User: A tryptophan sits in a loop of this target, an AAA domain-containing protein from Gammaproteobacteria. How does a 90-residue minibinder meet it?

Target sequence: MDARDIANDYDALWRVMRDAKEGLVRIQVVPNPMRYILENFFAFTGNAQRFEDILQQLSAEDGTFRPLERFLNRGAHWDETNIAHIGWGQFNITYYLSKLEAVFQAVGHPEHYRLKMGLPEAQ

Starting binder: SLSPEELREEIEDHIYQLLWAVRQGLSSEKIKEAFRAAAEQMSDEELDIFEEAAREMMEEEAKDDPDLRKVLEIAFEALEEVRAKRAAAQ

Predicted complex (target, then binder):
Amino acid sequence: MDARDIANDYDALWRVMRDAKEGLVRIQVVPNPMRYILENFFAFTGNAQRFEDILQQLSAEDGTFRPLERFLNRGAHWDETNIAHIGWGQFNITYYLSKLEAVFQAVGHPEHYRLKMGLPEAQ
Amino acid sequence: SLSPEELREEIEDHIYQLLWAVRQGLSSEKIKEAFRAAAEQMSDEELDIFEEAAREMMEEEAKDDPDLRKVLEIAFEALEEVRAKRAAAQ
């Protein structure tokens, strides 16, 4: 197995995030790649807890994580609600990406999110 | 075609997303516009579920969270405006 192929697969997940930020993909394609990013990152860093446990802890402390937790759990079925598309469309992806960033911040790696999203270093 | 439980969950998610937006500095007017746009797409029965979910959150979660209280107050204003508009159209 080629190490570049593994790195390319992980970067492809982040490309979906970047494309979603730019409005180039529908939000329905985002939950599975986002979950795989978190799974791979936690595996890479040898984290003793699974990302689901961290997210559950965050959601218990701050309800604004609940929509992200449900988004990742529902995956391909998320698209079945009308309310998320009608009254919230311009904020949905911005919300989910902001919460993904907050997860990386909570586990001590905000720079990883910024690097993968092509963002400048925090000032 | 959402079950009442599924609709309630989606309404709660919407409220939490707007709570996040308030904390990012989104204006009350933008928050209200988002609630109004969603409420205008709901049936009267769905509006009842919306109100019930929002009142439960106000009673159970907003006591110690002034931002959540503000969001829920805006939600009630938007709900009242949509219902008034519908009553006037009948």

Advisor: That tryptophan is target W88, touched by H14 and L18 on the binder's first helix. Along that helix, acidic residues pair with target R66, R70 and R74, while binder W20 lies against target T64, T94, Y95, S98 and K99. All structures here are computed, and each verdict on binding is a prediction from the modeled interface, not a measurement.

User: What happens with E to Y at position 9, Q to W at 17, L to M at 18 and Q to V at 41?

Advisor: This mutant ranks lower than the start. Binder W17 reaches target H85, W88 and N92 but gives up glutamine's hydrogen bond to Y96. Binder Y9 loses a backbone hydrogen bond to target R70, and binder W20 loses its bond to target S98. The added bulk may not repay those losses.

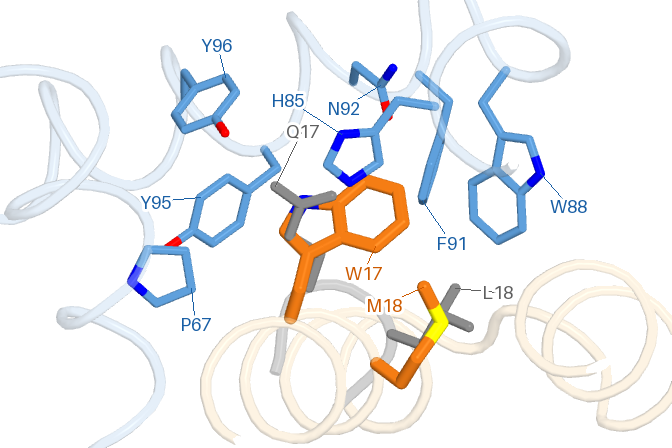
Q to W at 17 and L to M at 18 near target W88 and Y95, with old side chains gray, new ones orange and target residues blue. Here and below, any dashes link polar atoms that lie close in one sampled model; the text follows the consensus of the predictions, so the two can differ.

User: And E to Q at position 10 with A to L at 34?

Advisor: The pair ranks higher and becomes the best design so far. Binder Q10 trades a salt bridge with target R74 for contact with W78 and N82 and a hydrogen bond to the I83 backbone. On the second helix, alanine only grazed target G87, whereas leucine covers G87 and W88. Either improved fit could be responsible.

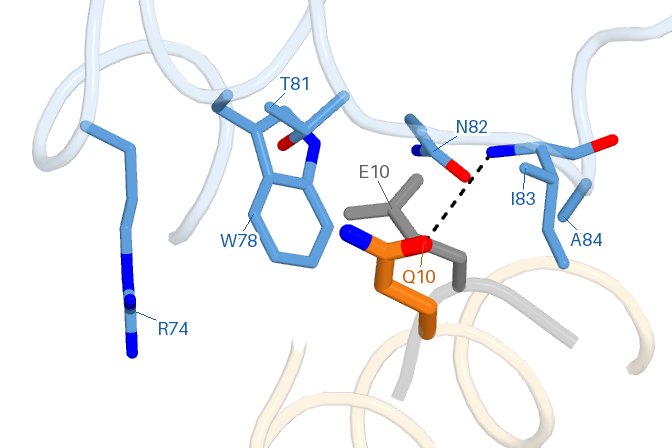
E to Q at 10, with target R74, W78, N82 and I83.

User: Building on that, what about H to N at position 14 and L to R at 26?

Advisor: A much weaker binder is expected. Binder N14 keeps target W88 but loses A84, and binder Q17 drops a hydrogen bond to target N92. In the binder's loop, R26 still touches target F91, but a charged group probably suits that ring less than leucine does.

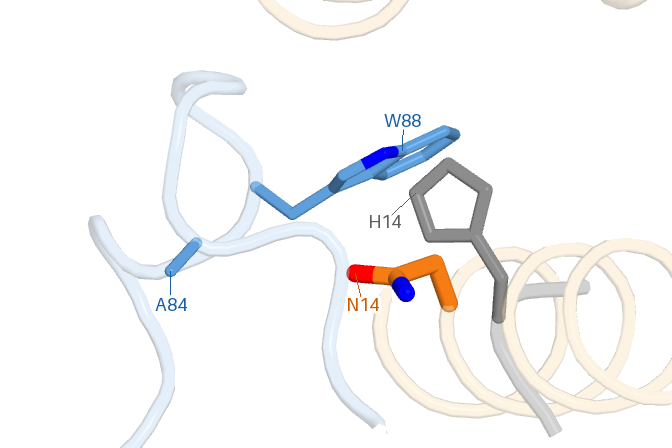
H to N at 14, beside target A84 and W88.

User: How about A to L at position 21 and L to R at 34?

Advisor: The mutant ranks far lower. Alanine at 21 touches target F91, yet the larger leucine finds no lasting contact. Binder R34 reaches F91 but abandons target G87 and W88, suggesting that it is a poor substitute for leucine's nonpolar cover.

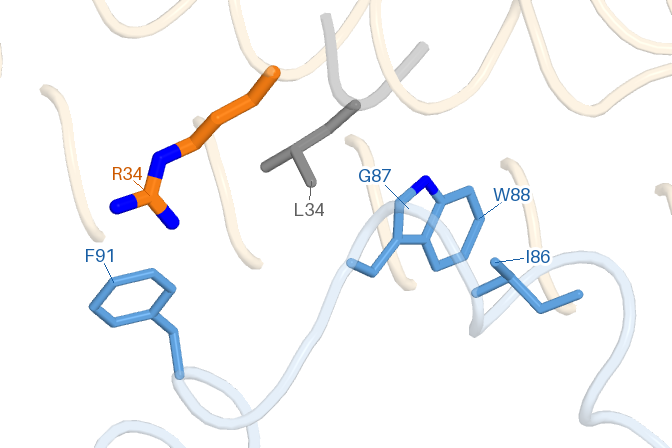
L to R at 34, with target G87, W88 and F91.

User: What of E to S at position 9, Q to P at 10, H to L at 14 and M to I at 42?

Advisor: Together they rank far below the best design so far. Binder S9 forfeits salt bridges to target R70 and R74, P10 loses the bond to the target I83 backbone, and L14 leaves target A84 and W88 for I83. Binder I42 keeps methionine's contact with I83. Proline may also distort the first helix.

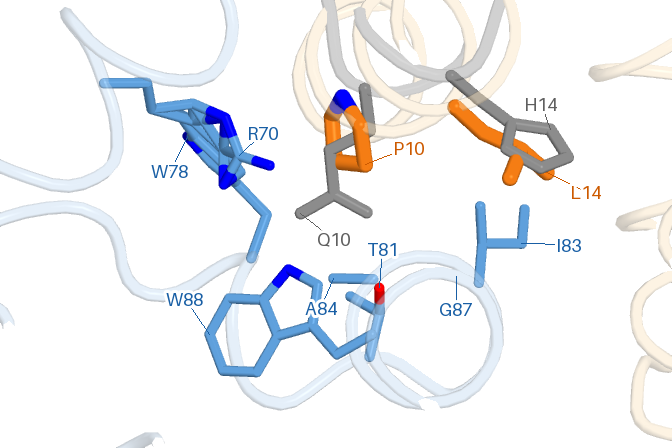
Q to P at 10 and H to L at 14, near target I83, A84 and W88.

User: Suppose E goes to R at position 9 and D to R at 13.

Advisor: Predicted binding is much weaker, and the model cannot place the binder reliably. Both acids formed salt bridges with target R70, and binder E9 also paired with target R74. Arginines would face like charges there, so repulsion is a likely cause.

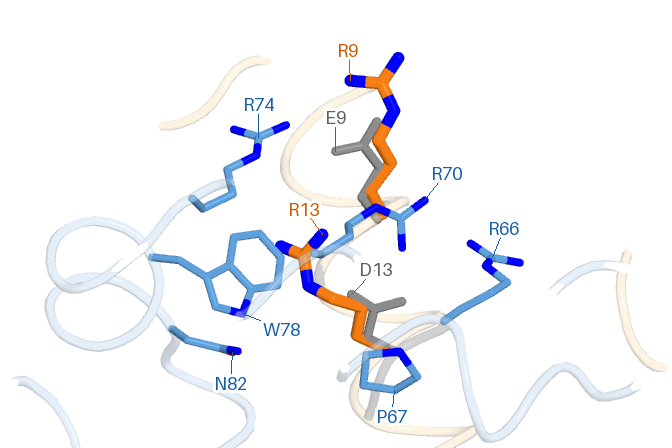
E to R at 9 and D to R at 13, overlaid on the earlier pose near target R70 and R74.

User: What do L to Y at position 18 and W to D at 20 do?

Advisor: They rank lower, and the binder shifts on the target. Binder Y18 still meets target W88. Binder D20 gains a salt bridge to target K99 but loses F91, T94 and the hydrogen bond to S98. A small acid seems unable to replace the broad tryptophan ring.

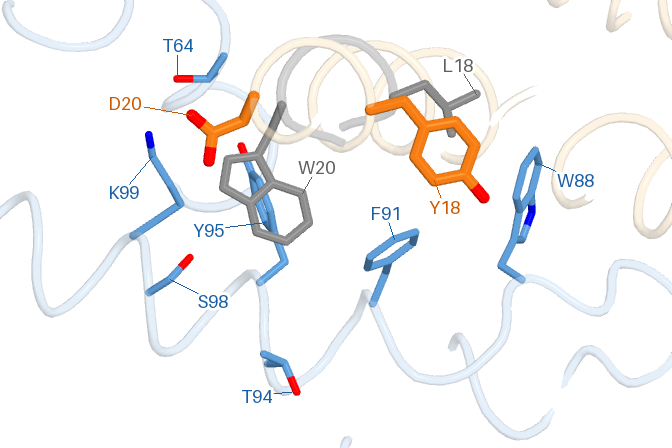
W to D at 20 and L to Y at 18, with target W88, S98 and K99.

User: And Q to I at position 41 with M to D at 42?

Advisor: This mutant is expected to be a weaker binder. At the end of the binder's second helix, Q41 touched target I86, and neighboring M42 touched target I83. Neither replacement holds a contact, so those nonpolar target side chains probably lose useful cover.

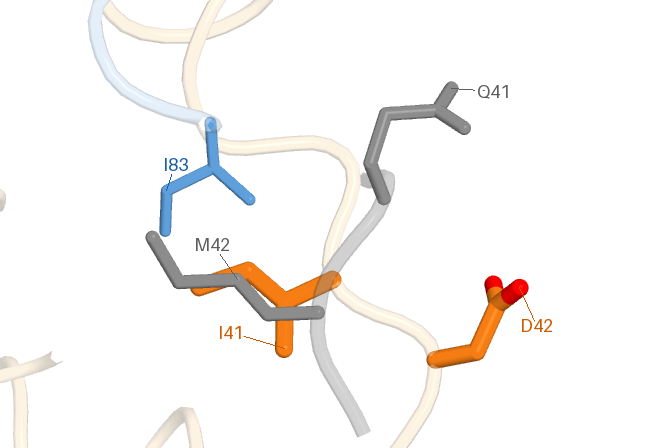
M to D at 42 and Q to I at 41 near target I83, with the old binder overlaid on the new pose.

User: What about E to L at position 12 and Q to R at 17?

Advisor: The ranking falls sharply, with no dependable binding arrangement. Leucine cannot keep binder E12's salt bridge to target R66. Arginine would put a charge where glutamine nestled among target P67, W88 and Y95, which may be costly, though the modeling cannot confirm it.

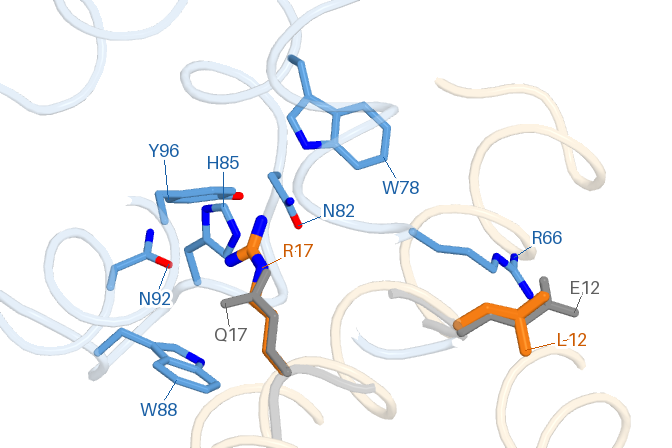
Q to R at 17 and E to L at 12, overlaid on the earlier pose near target R66 and W88.

User: How do D to G at position 13 and L to A at 19 fare?

Advisor: They rank much lower. Binder G13 loses the salt bridge to target R70 and only brushes P67, while binder A19 scarcely reaches target T64, where leucine rested. Both mutations strip away contact, and glycine may also loosen the helix.

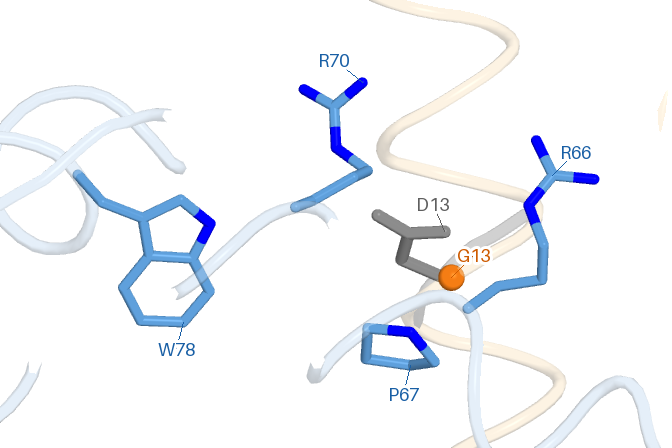
D to G at 13, beside target P67 and R70.

User: What comes of Q to I at position 17 and A to Q at 37?

Advisor: A stronger binder is predicted, making this the best design so far. Binder I17 gives up the hydrogen bond to target N92, keeps P67, W88 and Y95, and adds F91. A compact nonpolar side chain plausibly suits these rings. Binder Q37 only skims target W88, as alanine did I86, while binder L34 gains a backbone hydrogen bond to W88.

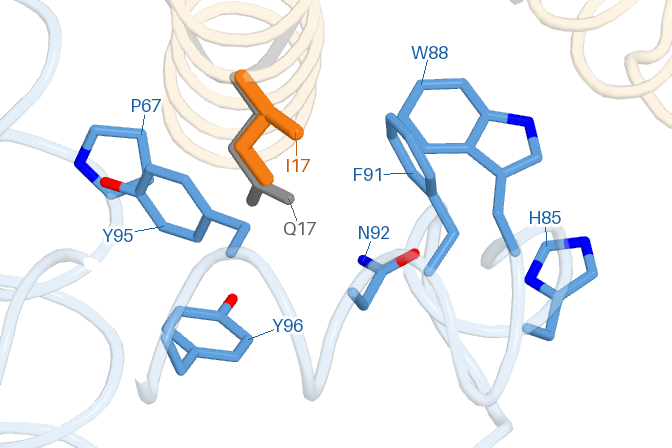
Q to I at 17, among target P67, W88, F91 and Y95.

User: From there, what about A to P at position 38 and A to Q at 39?

Advisor: The mutant ranks lower. On the second helix, position 38 switches from target I86 to W88, and position 39 has no stable contact before or after. Binder E9 and E12 even gain salt bridges, so the contacts do not explain the drop.

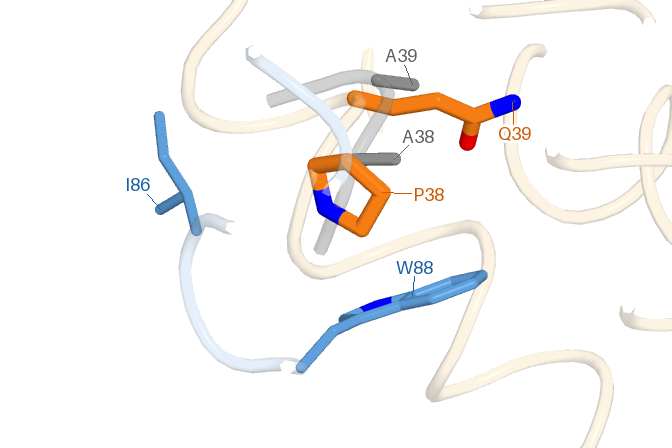
A to P at 38 and A to Q at 39, near target I86 and W88.

User: And H to Y at position 14 with Q to L at 41?

Advisor: Weaker binding is expected. Binder Y14 keeps target W88 but trades I83 for I86, which L41 touches just as glutamine did. Binder L34 loses its bond to W88 and its contact with target F91, perhaps because the larger ring at 14 crowds the loop.

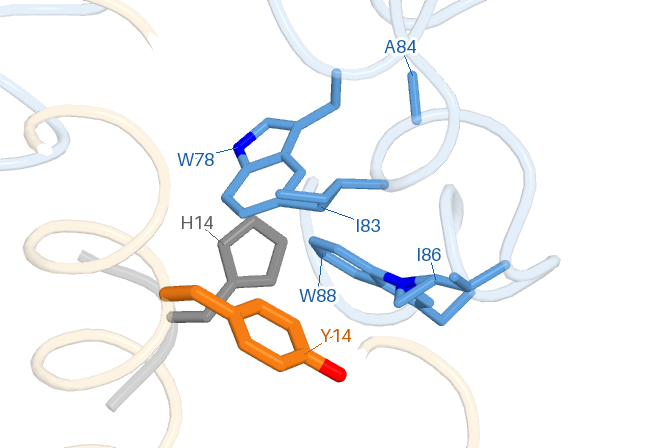
H to Y at 14, with target I83, I86 and W88.

User: What about H to V at position 14, E to Q at 33, A to P at 38 and A to V at 53?

Advisor: This mutant ranks higher and is now the best design so far. Binder V14 adds target A84 to histidine's I83 and W88, and binder P38 leaves target I86 for I83 and W88. Positions 33 and 53 stay off the interface. Valine may fit the loop more snugly, but no mutation is isolated, and the same proline appeared in a lower-ranked mutant.

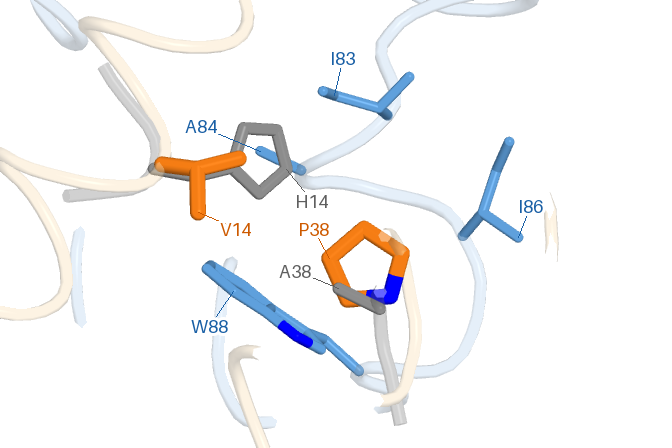
H to V at 14 and A to P at 38, near target I83, A84 and W88.

User: With those kept, what do L to V at position 7 and W to K at 20 do?

Advisor: They rank far lower, and the binder's placement becomes uncertain. Binder L7 had no lasting target contact, whereas W20 spanned target T64, F91, T94, Y95, S98 and K99. Losing that ring is the likelier cause, particularly as lysine brings a positive charge near K99.

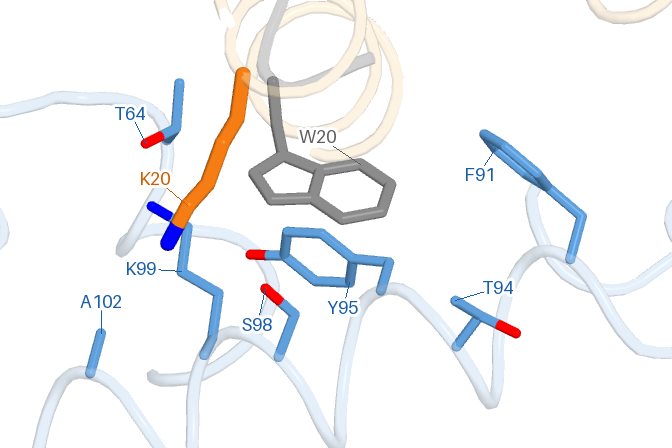
W to K at 20, overlaid on the earlier pose near target Y95, S98 and K99.

User: And E to V at position 6, I to V at 11, L to D at 19 and L to P at 34?

Advisor: Predicted binding weakens greatly. Binder V6 loses target W78, while V11 still grazes target I83 and D19 still meets target T64. Binder P34 touches target W88 but loses F91 and the backbone hydrogen bond. Binder Q37 and P38 also leave W88, so proline here may disturb the second helix.

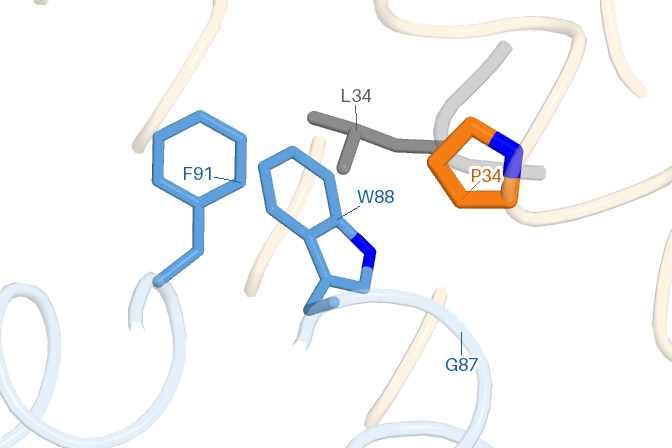
L to P at 34, with target G87, W88 and F91.

User: Which design is best overall, and what does this target want?

Advisor: The best carries Q10, V14, I17, Q33, L34, Q37, P38 and V53. It ranks far above the start, with a confidently predicted interface.

Final binder: SLSPEELREQIEDVIYILLWAVRQGLSSEKIKQLFRQPAEQMSDEELDIFEEVAREMMEEEAKDDPDLRKVLEIAFEALEEVRAKRAAAQ

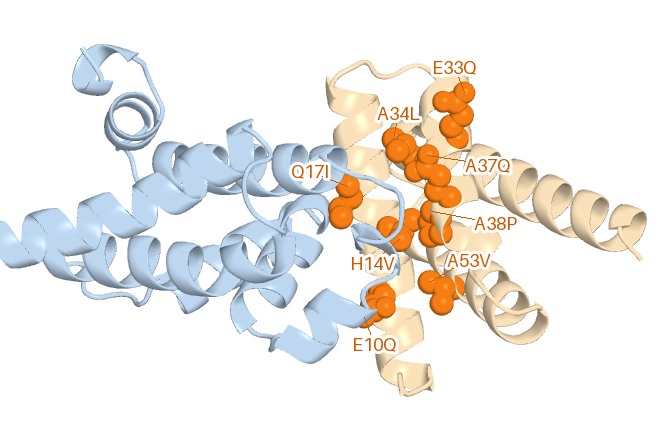
The final complex, with the target pale blue, the binder pale orange and side chains that differ from the start as orange spheres.

The predictions favor nonpolar side chains around target W88 and F91: compact V14 and I17, with leucines at 18 and 34. They also favor tryptophan at 20 against target Y95 and S98, leucine at 19 beside target T64, acids at 9, 12 and 13 facing target R70 and R74, and glutamine at 10 bonding to the target I83 backbone.

They disfavor positive charge at 9, 13, 17, 20 or 34, large rings at 14 or 17, glycine at 13, and proline at 10 or 34. Because the mutations come in groups, each preference remains an inference.